# Reading a minibinder interface: anti-silencing function protein 1

Target, anti-silencing function protein 1 from Caenorhabditis: MASRVNIVRVEHLDNPAMFNDKFKLEITFEVFEHLPHDLEWELVYVGSGTSREYDQVLDSALVGPIPEGRHKFVFDADHPNIAKIPTDDIVGVSVLLLRCKYNEQEFINMGWFVANEYTDEELKENPPAQPQVDKVGGNGLYELERSGNQERDLNSLAK

Starting binder, 64 residues: LVNFEAEGGRYNVTIRFEDIEKYPEAVEQMLIELRDNAKSPEERKFLSNSLAGTRIMIQRFRQQ

Folding the sequences together gives this model.
Amino acid sequence: MASRVNIVRVEHLDNPAMFNDKFKLEITFEVFEHLPHDLEWELVYVGSGTSREYDQVLDSALVGPIPEGRHKFVFDADHPNIAKIPTDDIVGVSVLLLRCKYNEQEFINMGWFVANEYTDEELKENPPAQPQVDKVGGNGLYELERSGNQERDLNSLAK
Amino acid sequence: LVNFEAEGGRYNVTIRFEDIEKYPEAVEQMLIELRDNAKSPEERKFLSNSLAGTRIMIQRFRQQ
């Protein structure tokens, strides 16, 4: 049952990007039998590891019903709301999660580490107390987080 | 979860959310050792960022 959907590829189309740029992901997935209900895809930014209250759903997409075969879409999500991120967690490493739900049950959860750093060397060396977000780039880690638990939880949906 | 590719050859460290959840101390210590033995500034930066991200996920998994 969990093998009804397989992520073939997730490609980050605009990497590296600036903090305020959209997250653009091209998702290719394969469905091995017709799915009569929608797949719900969510892109979640983990604003701080200290509490799940700082998780932000940047965007979601409903895709379905899905016939058997390979399918592709571009997920075009807004940047996170910096006002909801603790000041000390804006610059530095964060986590981006991709989730997929079927019948309100999550069966795909994978993630990437995102390095948010100033592009200017002087700002890197002497960062201001209030982050200058327009000078922060999301560099270097998107391709590196491809090993998630993308297929295991679909079995729980069979019931 | 994490792959790194160095110049002249790919350097792959594959870390899954499941591995972080099940074996947080082992994953953390592996990344510390890899970082401390990194052969280039680029590799060290990647491993330092991977360690920071892993610590975020460890903290997150330890929440109720």

The site is mostly a face of β-strands. Target Val93, Val95, Leu97 and Phe113 form a hydrophobic surface, with Glu117 on one side and Arg52, Asp55 and a loop carrying Gly49 and Thr50 on the other. The binder lays its third helix across this face, while Phe17 of its first helix reaches target Asn109 and Met110.

Every structure and binding outcome here is computed, not measured. Each mutant is compared with the parent, meaning the best design so far.

## 1. L1M + E5I + A52E + R60K

L1M + E5I + A52E + R60K probably impairs binding, according to the prediction. Binder Lys60 keeps the salt bridge to target Asp55 but trades packing against Arg52 for Val46, and Ile5 gains target Leu144 and Glu145. Binder Glu52 puts a charge against hydrophobic target Val93, which may be costly, though no edit is isolated.

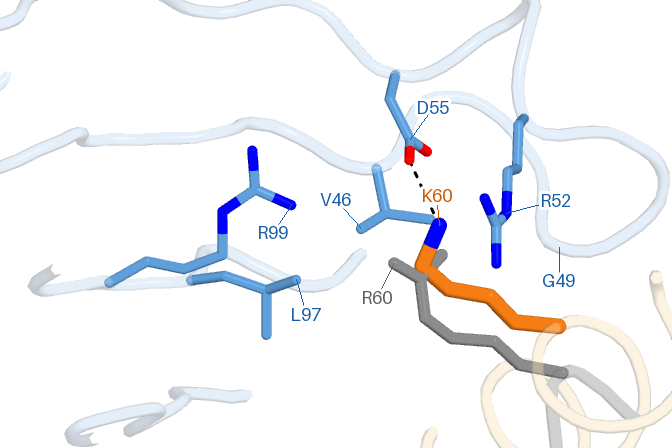
R60K near target Val46, Gly49, Arg52 and Asp55, with the old side chain gray, the new one orange and target residues blue. The close-ups each come from a single predicted structure, whose polar contacts are dashed; the description keeps to bonds found in a majority of the models.

## 2. N3D + E18D + N49D + Q59R

Predicted affinity following N3D + E18D + N49D + Q59R turns out about unchanged, so the parent stays. Binder Asp3 lets go of target Leu144, Asp49 keeps target Val93 but loses Leu141, and Arg59 keeps target Thr50 but loses Gly49. Binder position 18 makes no lasting contact either way. The lost contacts may simply be minor ones.

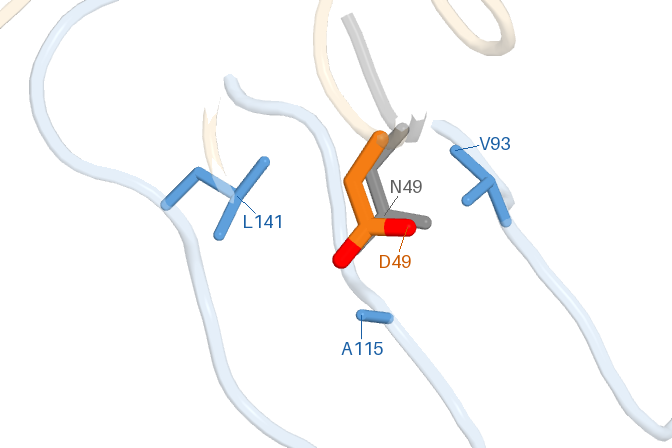
N49D beside target Val93, Ala115 and Leu141.

## 3. F4L + M57F

Where F4L + M57F is made, modelled affinity slips. Binder Leu4 loses a faint contact with target Leu144. Met57 rests against target Val95, and its replacement also reaches Leu97 and Phe113, yet the binder moves and its Phe17 leaves target Gly111. A rigid ring may fit less well than flexible methionine, even while touching more.

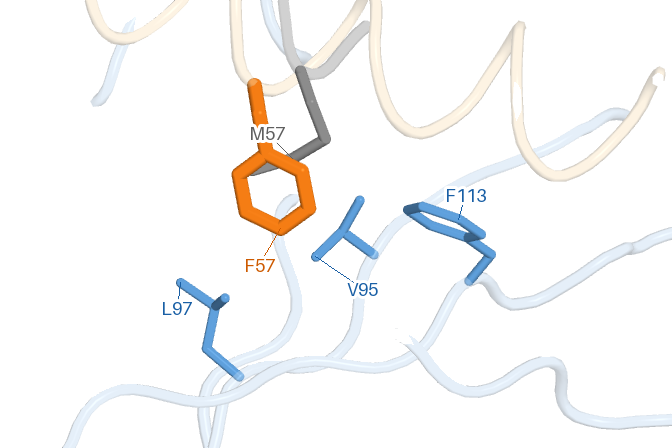
M57F among target Val95, Leu97 and Phe113.

## 4. L1E + F4Q

With L1E + F4Q in place, the binder is expected to bind less well. Its Leu1 only grazes target Gly111 and Arg146, and its Phe4 grazes target Leu144. The polar replacements lose even these contacts. Such small losses hardly explain the result, so the hydrophobic residues may also support the binder's own fold.

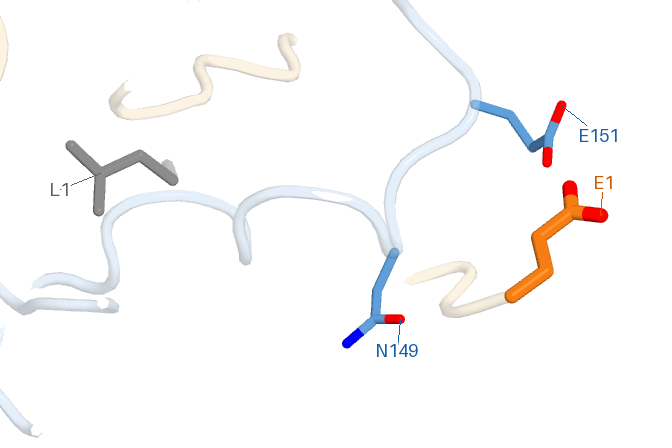
L1E near target Asn149 and Glu151, with the parent laid onto the mutant's pose.

## 5. L1F + V2W + T54I + Q63Y

L1F + V2W + T54I + Q63Y is predicted to impair binding. Binder Phe1 meets target Asn149, while Trp2 and Ile54 both lie against target Phe113. Binder Tyr63 touches target Thr50 but loses glutamine's hydrogen bonds to the backbone of Gly49, Thr50 and Arg52. The added bulk apparently fails to pay for the altered fit.

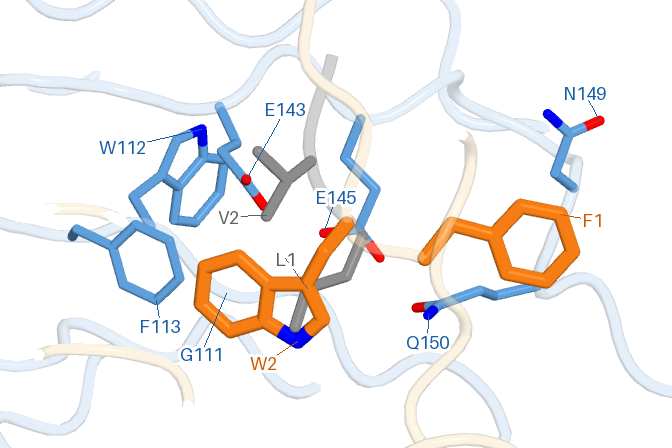
L1F + V2W near target Phe113 and Asn149, with the parent laid onto the mutant's pose.

## 6. T14V + Q59R

Computed affinity following T14V + Q59R stays about level, and the parent is retained. Binder position 14, on the second strand, has no persistent target contact as threonine or valine. Binder Arg59 loosens the contact with target Gly49 and Thr50, while Met30 picks up target Leu154 and Leu157. Both edited positions seem tolerant.

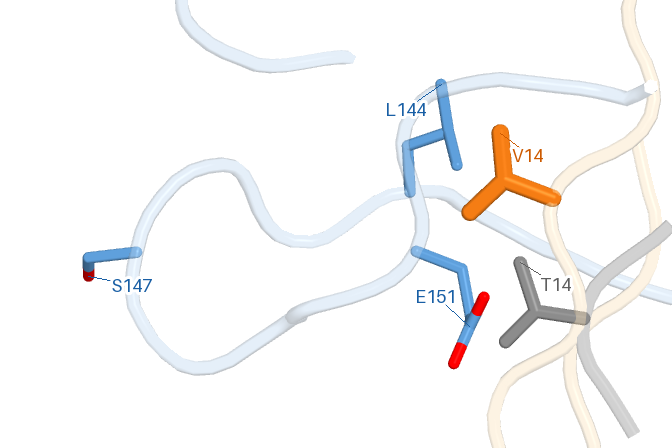
T14V with target Leu144, Ser147 and Glu151.

## 7. T14K + Q59S

Where T14K + Q59S is made, predicted affinity is roughly preserved, and again the parent stays. Binder Lys14 forms a backbone-to-backbone hydrogen bond with target Arg152, which does not use its charge. Binder Ser59 replaces packing against the target loop with a hydrogen bond to the Gly49 backbone. New hydrogen bonds need not bring a net gain.

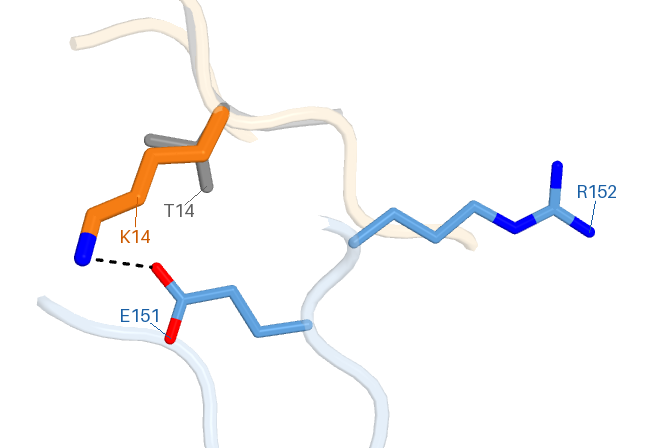
T14K near target Glu151 and Arg152, with the parent laid onto the mutant's pose.

## 8. N49R + R60S

With N49R + R60S in place, the binder is predicted to bind far worse, and it cannot be placed reliably on the target. In the parent, Asn49 sits against target Val93 and Leu141, and Arg60 pairs with target Asp55. Serine cannot make that salt bridge, and arginine may crowd position 49. Either could be responsible.

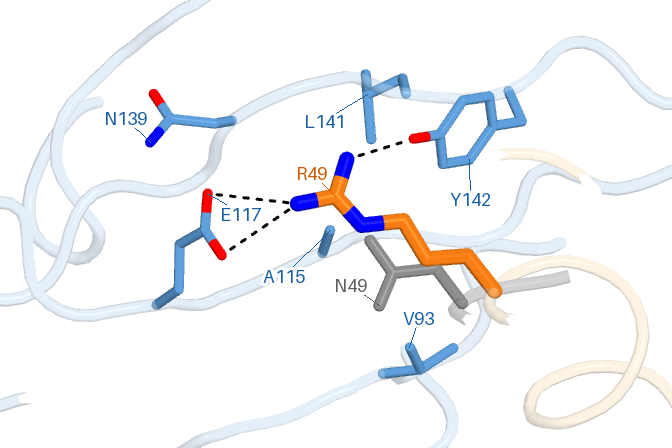
N49R near target Val93, Glu117 and Leu141.

## 9. T14G + R60K

T14G + R60K probably impairs binding in the model. Binder Lys60 again pairs with target Asp55 and moves from Arg52 to Val46, while binder Gln63 loses its hydrogen bond to target Gly49. Binder Gly14 just brushes target Arg152. Glycine tends to destabilize strands, so lysine cannot be blamed alone.

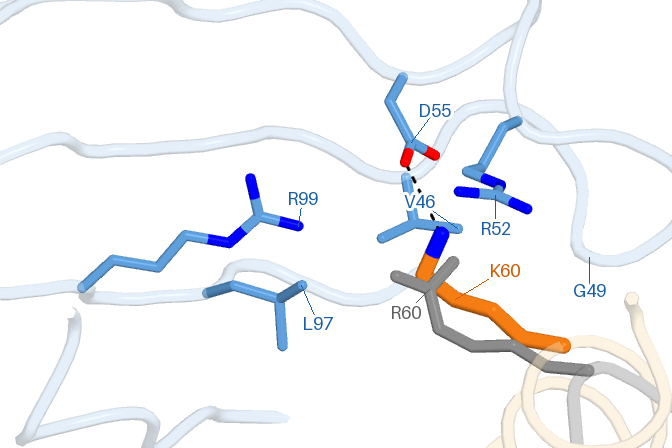
R60K with target Val46, Arg52, Asp55 and Arg99.

## 10. L1F + F17R + N49F + A52P

Predicted affinity following L1F + F17R + N49F + A52P turns out far lower, with no dependable binding arrangement. Arg17 puts a charge where the parent's ring lies against target Leu97, Asn109, Met110 and Gly111. Binder positions 49 and 52 both face target Val93; phenylalanine adds bulk there, and proline likely disrupts the helix. Their shares cannot be separated.

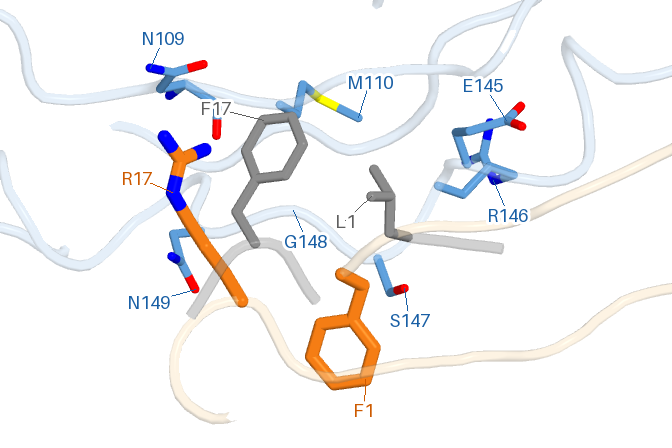
L1F + F17R near target Asn109, Met110 and Arg146, with the mutant laid onto the parent's pose.

## 11. N3Y + R60Q

Where N3Y + R60Q is made, modelled affinity falls sharply. Binder Tyr3 moves from target Leu144 to Met110 and Arg146. Binder Gln60 still reaches target Asp55, but with a neutral hydrogen bond instead of a salt bridge. Together with R60S, this suggests that the positive charge matters, although both mutants carry another edit.

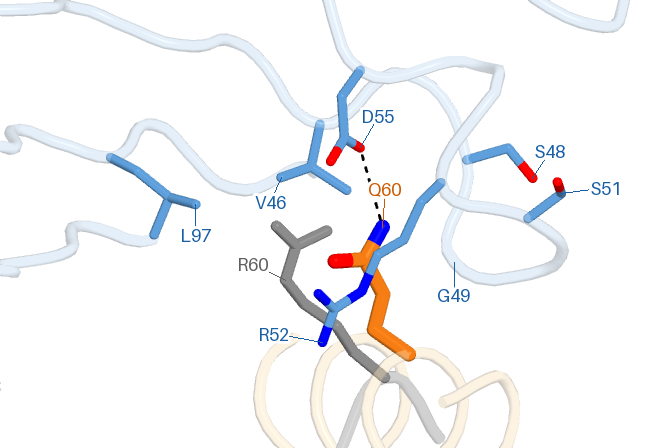
R60Q near target Val46, Arg52 and Asp55.

## 12. M30Q + N49D

With M30Q + N49D in place, the binder is expected to bind better, and this mutant becomes the parent. Position 30, in the binder's second helix, has no regular target contact before or after. Binder Asp49 keeps target Val93 and exchanges Leu141 for Tyr142, despite lying near the like charge of Glu117.

The binder also resettles: its Thr14 and Ile15 engage target Glu145, and its Phe17 trades target Leu97 and Gly111 for Leu144. This rearrangement may underlie the gain. N49D also appears in mutant 2 without benefit, so the credit stays with the pair.

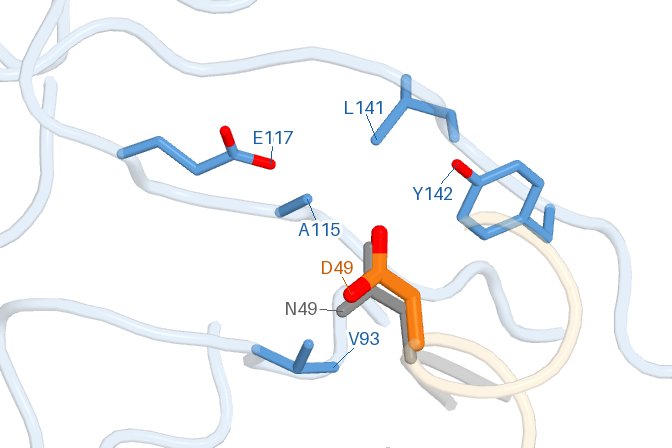
N49D beside target Val93, Glu117 and Tyr142.

## 13. S50E + M57Y + R60K + F61L

S50E + M57Y + R60K + F61L is predicted to impair binding severely, leaving the binder's placement uncertain. In the parent, Ser50 lies against target Phe113, Met57 against target Val95, and Arg60 pairs with target Asp55; Phe61 makes no lasting contact. A carboxylate and a bulky phenol on the hydrophobic face are plausible causes.

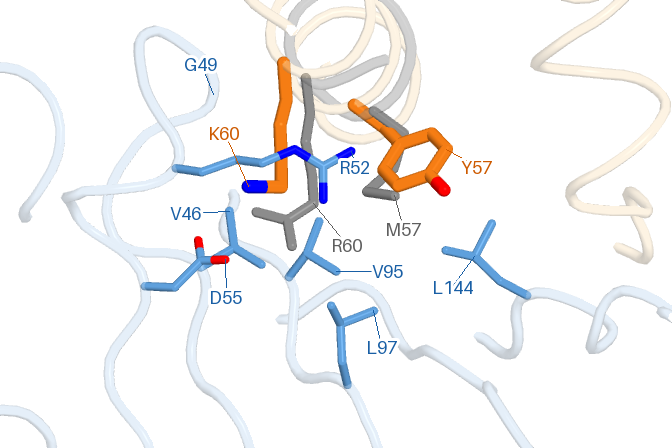
R60K + M57Y near target Asp55, Val95 and Leu97, with the mutant laid onto the parent's pose.

## 14. V13L + F17L + R60K + Q63G

Expected affinity following V13L + F17L + R60K + Q63G is about unchanged, so the parent stands. Binder Leu17 keeps target Asn109 and Met110 while releasing Leu144, and Lys60 keeps the bridge to target Asp55. Binder positions 13 and 63 touch the target only lightly in this parent, and Gly63 loses contact. Lysine at 60 can therefore be tolerated, at least in this company.

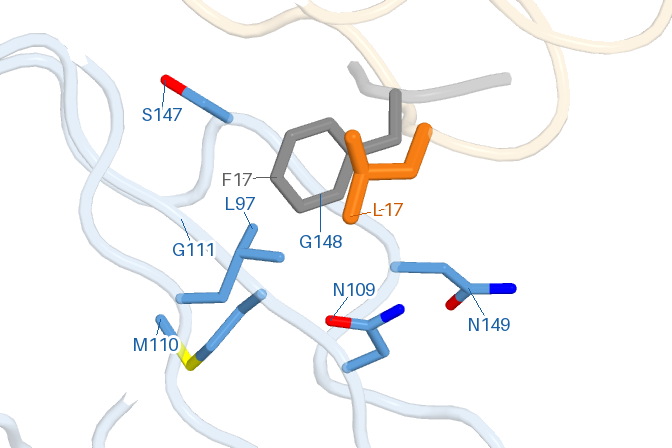
F17L near target Leu97, Asn109 and Met110.

## 15. E5H + F17L + E18L + Q59I

Where E5H + F17L + E18L + Q59I is made, predicted affinity climbs, and all four edits pass into the new parent. Binder Leu17 again holds target Asn109 and Met110. Leu18 skims target Glu151 instead of Ser147, Ile59 loosens the contact with target Gly49 and Thr50, and His5 stays clear of the target.

The contacts do not explain the gain. Removing the binder's Glu18 from the neighborhood of target Glu151 might ease repulsion, but this remains an inference.

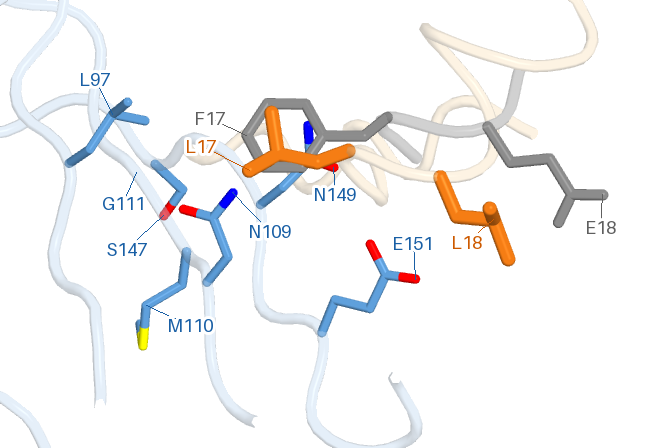
F17L + E18L near target Asn109, Met110, Ser147 and Glu151.

## 16. I15Q + R16L

With I15Q + R16L in place, the binder is modelled to bind far worse. Both binder loop residues lightly touch target Gln150 in the parent. Gln15 now grazes target Asn155, and Leu16 reaches target Phe113 and Leu154. Meanwhile binder Leu17 loses target Asn109, and binder Arg60 loses target Val46. The new contacts seem to come at the price of displacing established ones.

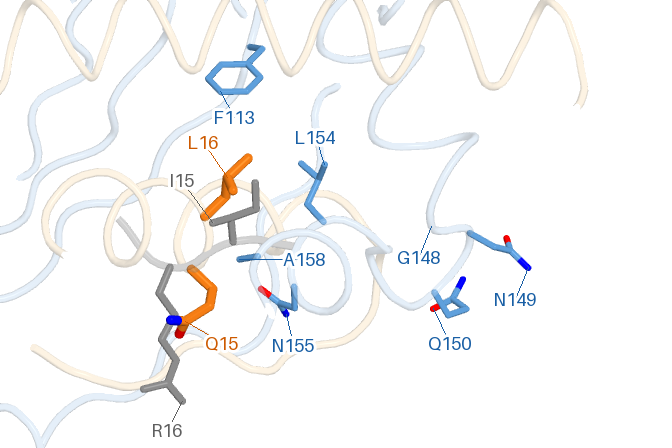
I15Q + R16L near target Phe113, Gln150, Leu154 and Asn155.

## 17. L18D + S50A

L18D + S50A probably impairs binding, by prediction. Binder Asp18 gains a hydrogen bond to target Ser147, but returns a negative charge to the vicinity of Glu151. Binder Ala50 still touches target Phe113, without serine's hydroxyl. Either change could account for the loss.

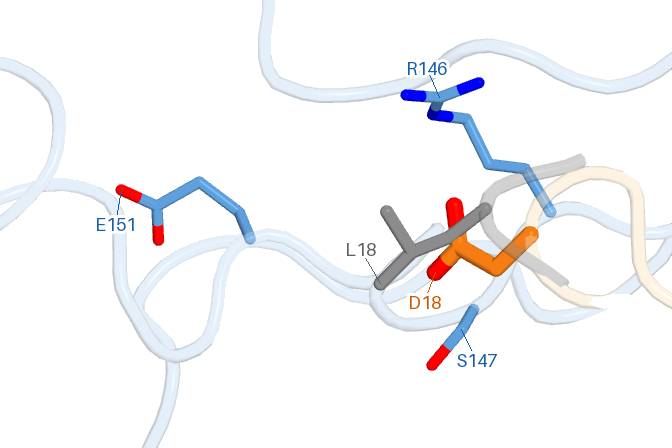
L18D near target Arg146, Ser147 and Glu151.

## What this target wants from a binder

The best design overall is mutant 15, which carries E5H + F17L + E18L + M30Q + N49D + Q59I. It is predicted to bind far better than the start, with a confidently modelled interface.

Final sequence: LVNFHAEGGRYNVTIRLLDIEKYPEAVEQQLIELRDNAKSPEERKFLSDSLAGTRIMIIRFRQQ

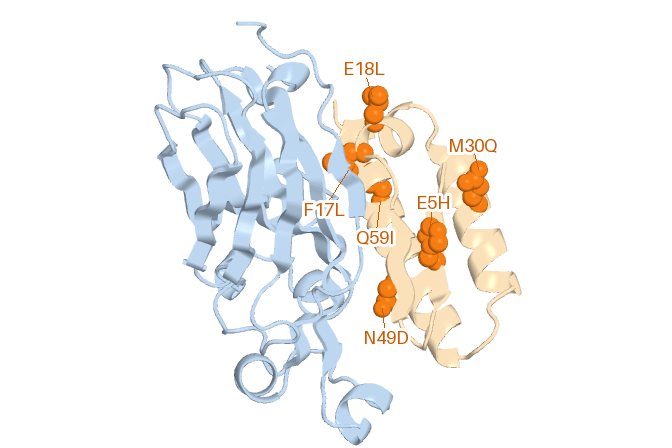
The final complex, with the target pale blue, the binder pale orange and side chains that differ from the start as orange spheres.

The predictions favor a helix that presents modest side chains to the hydrophobic face. Binder Asp49, Ala52 and Ile56 cover target Val93, Ile56 and Met57 cover target Val95, and Ser50 meets target Phe113. Salt bridges flank this core, from binder Lys45 to target Glu117 and from binder Arg60 to target Asp55. Position 60 appears to need a positive charge, with arginine the safer choice.

Outside the core, the predictions favor a hydrophobic residue at binder position 17, leucine or phenylalanine, against target Asn109 and Met110, and leucine at 18. Binder Gln63 hydrogen-bonds to the backbone of target Thr50 but seems dispensable in at least one setting, and position 59 accepts varied side chains.

They disfavor mutants with a neutral residue at binder position 60, an aromatic ring at 57, glutamate at 50 or 52, proline at 52, large residues at 49, or a replaced Ile15–Arg16 pair. Because every mutant combines edits, these are tendencies rather than isolated effects. Throughout, added contacts are a poor guide to predicted affinity.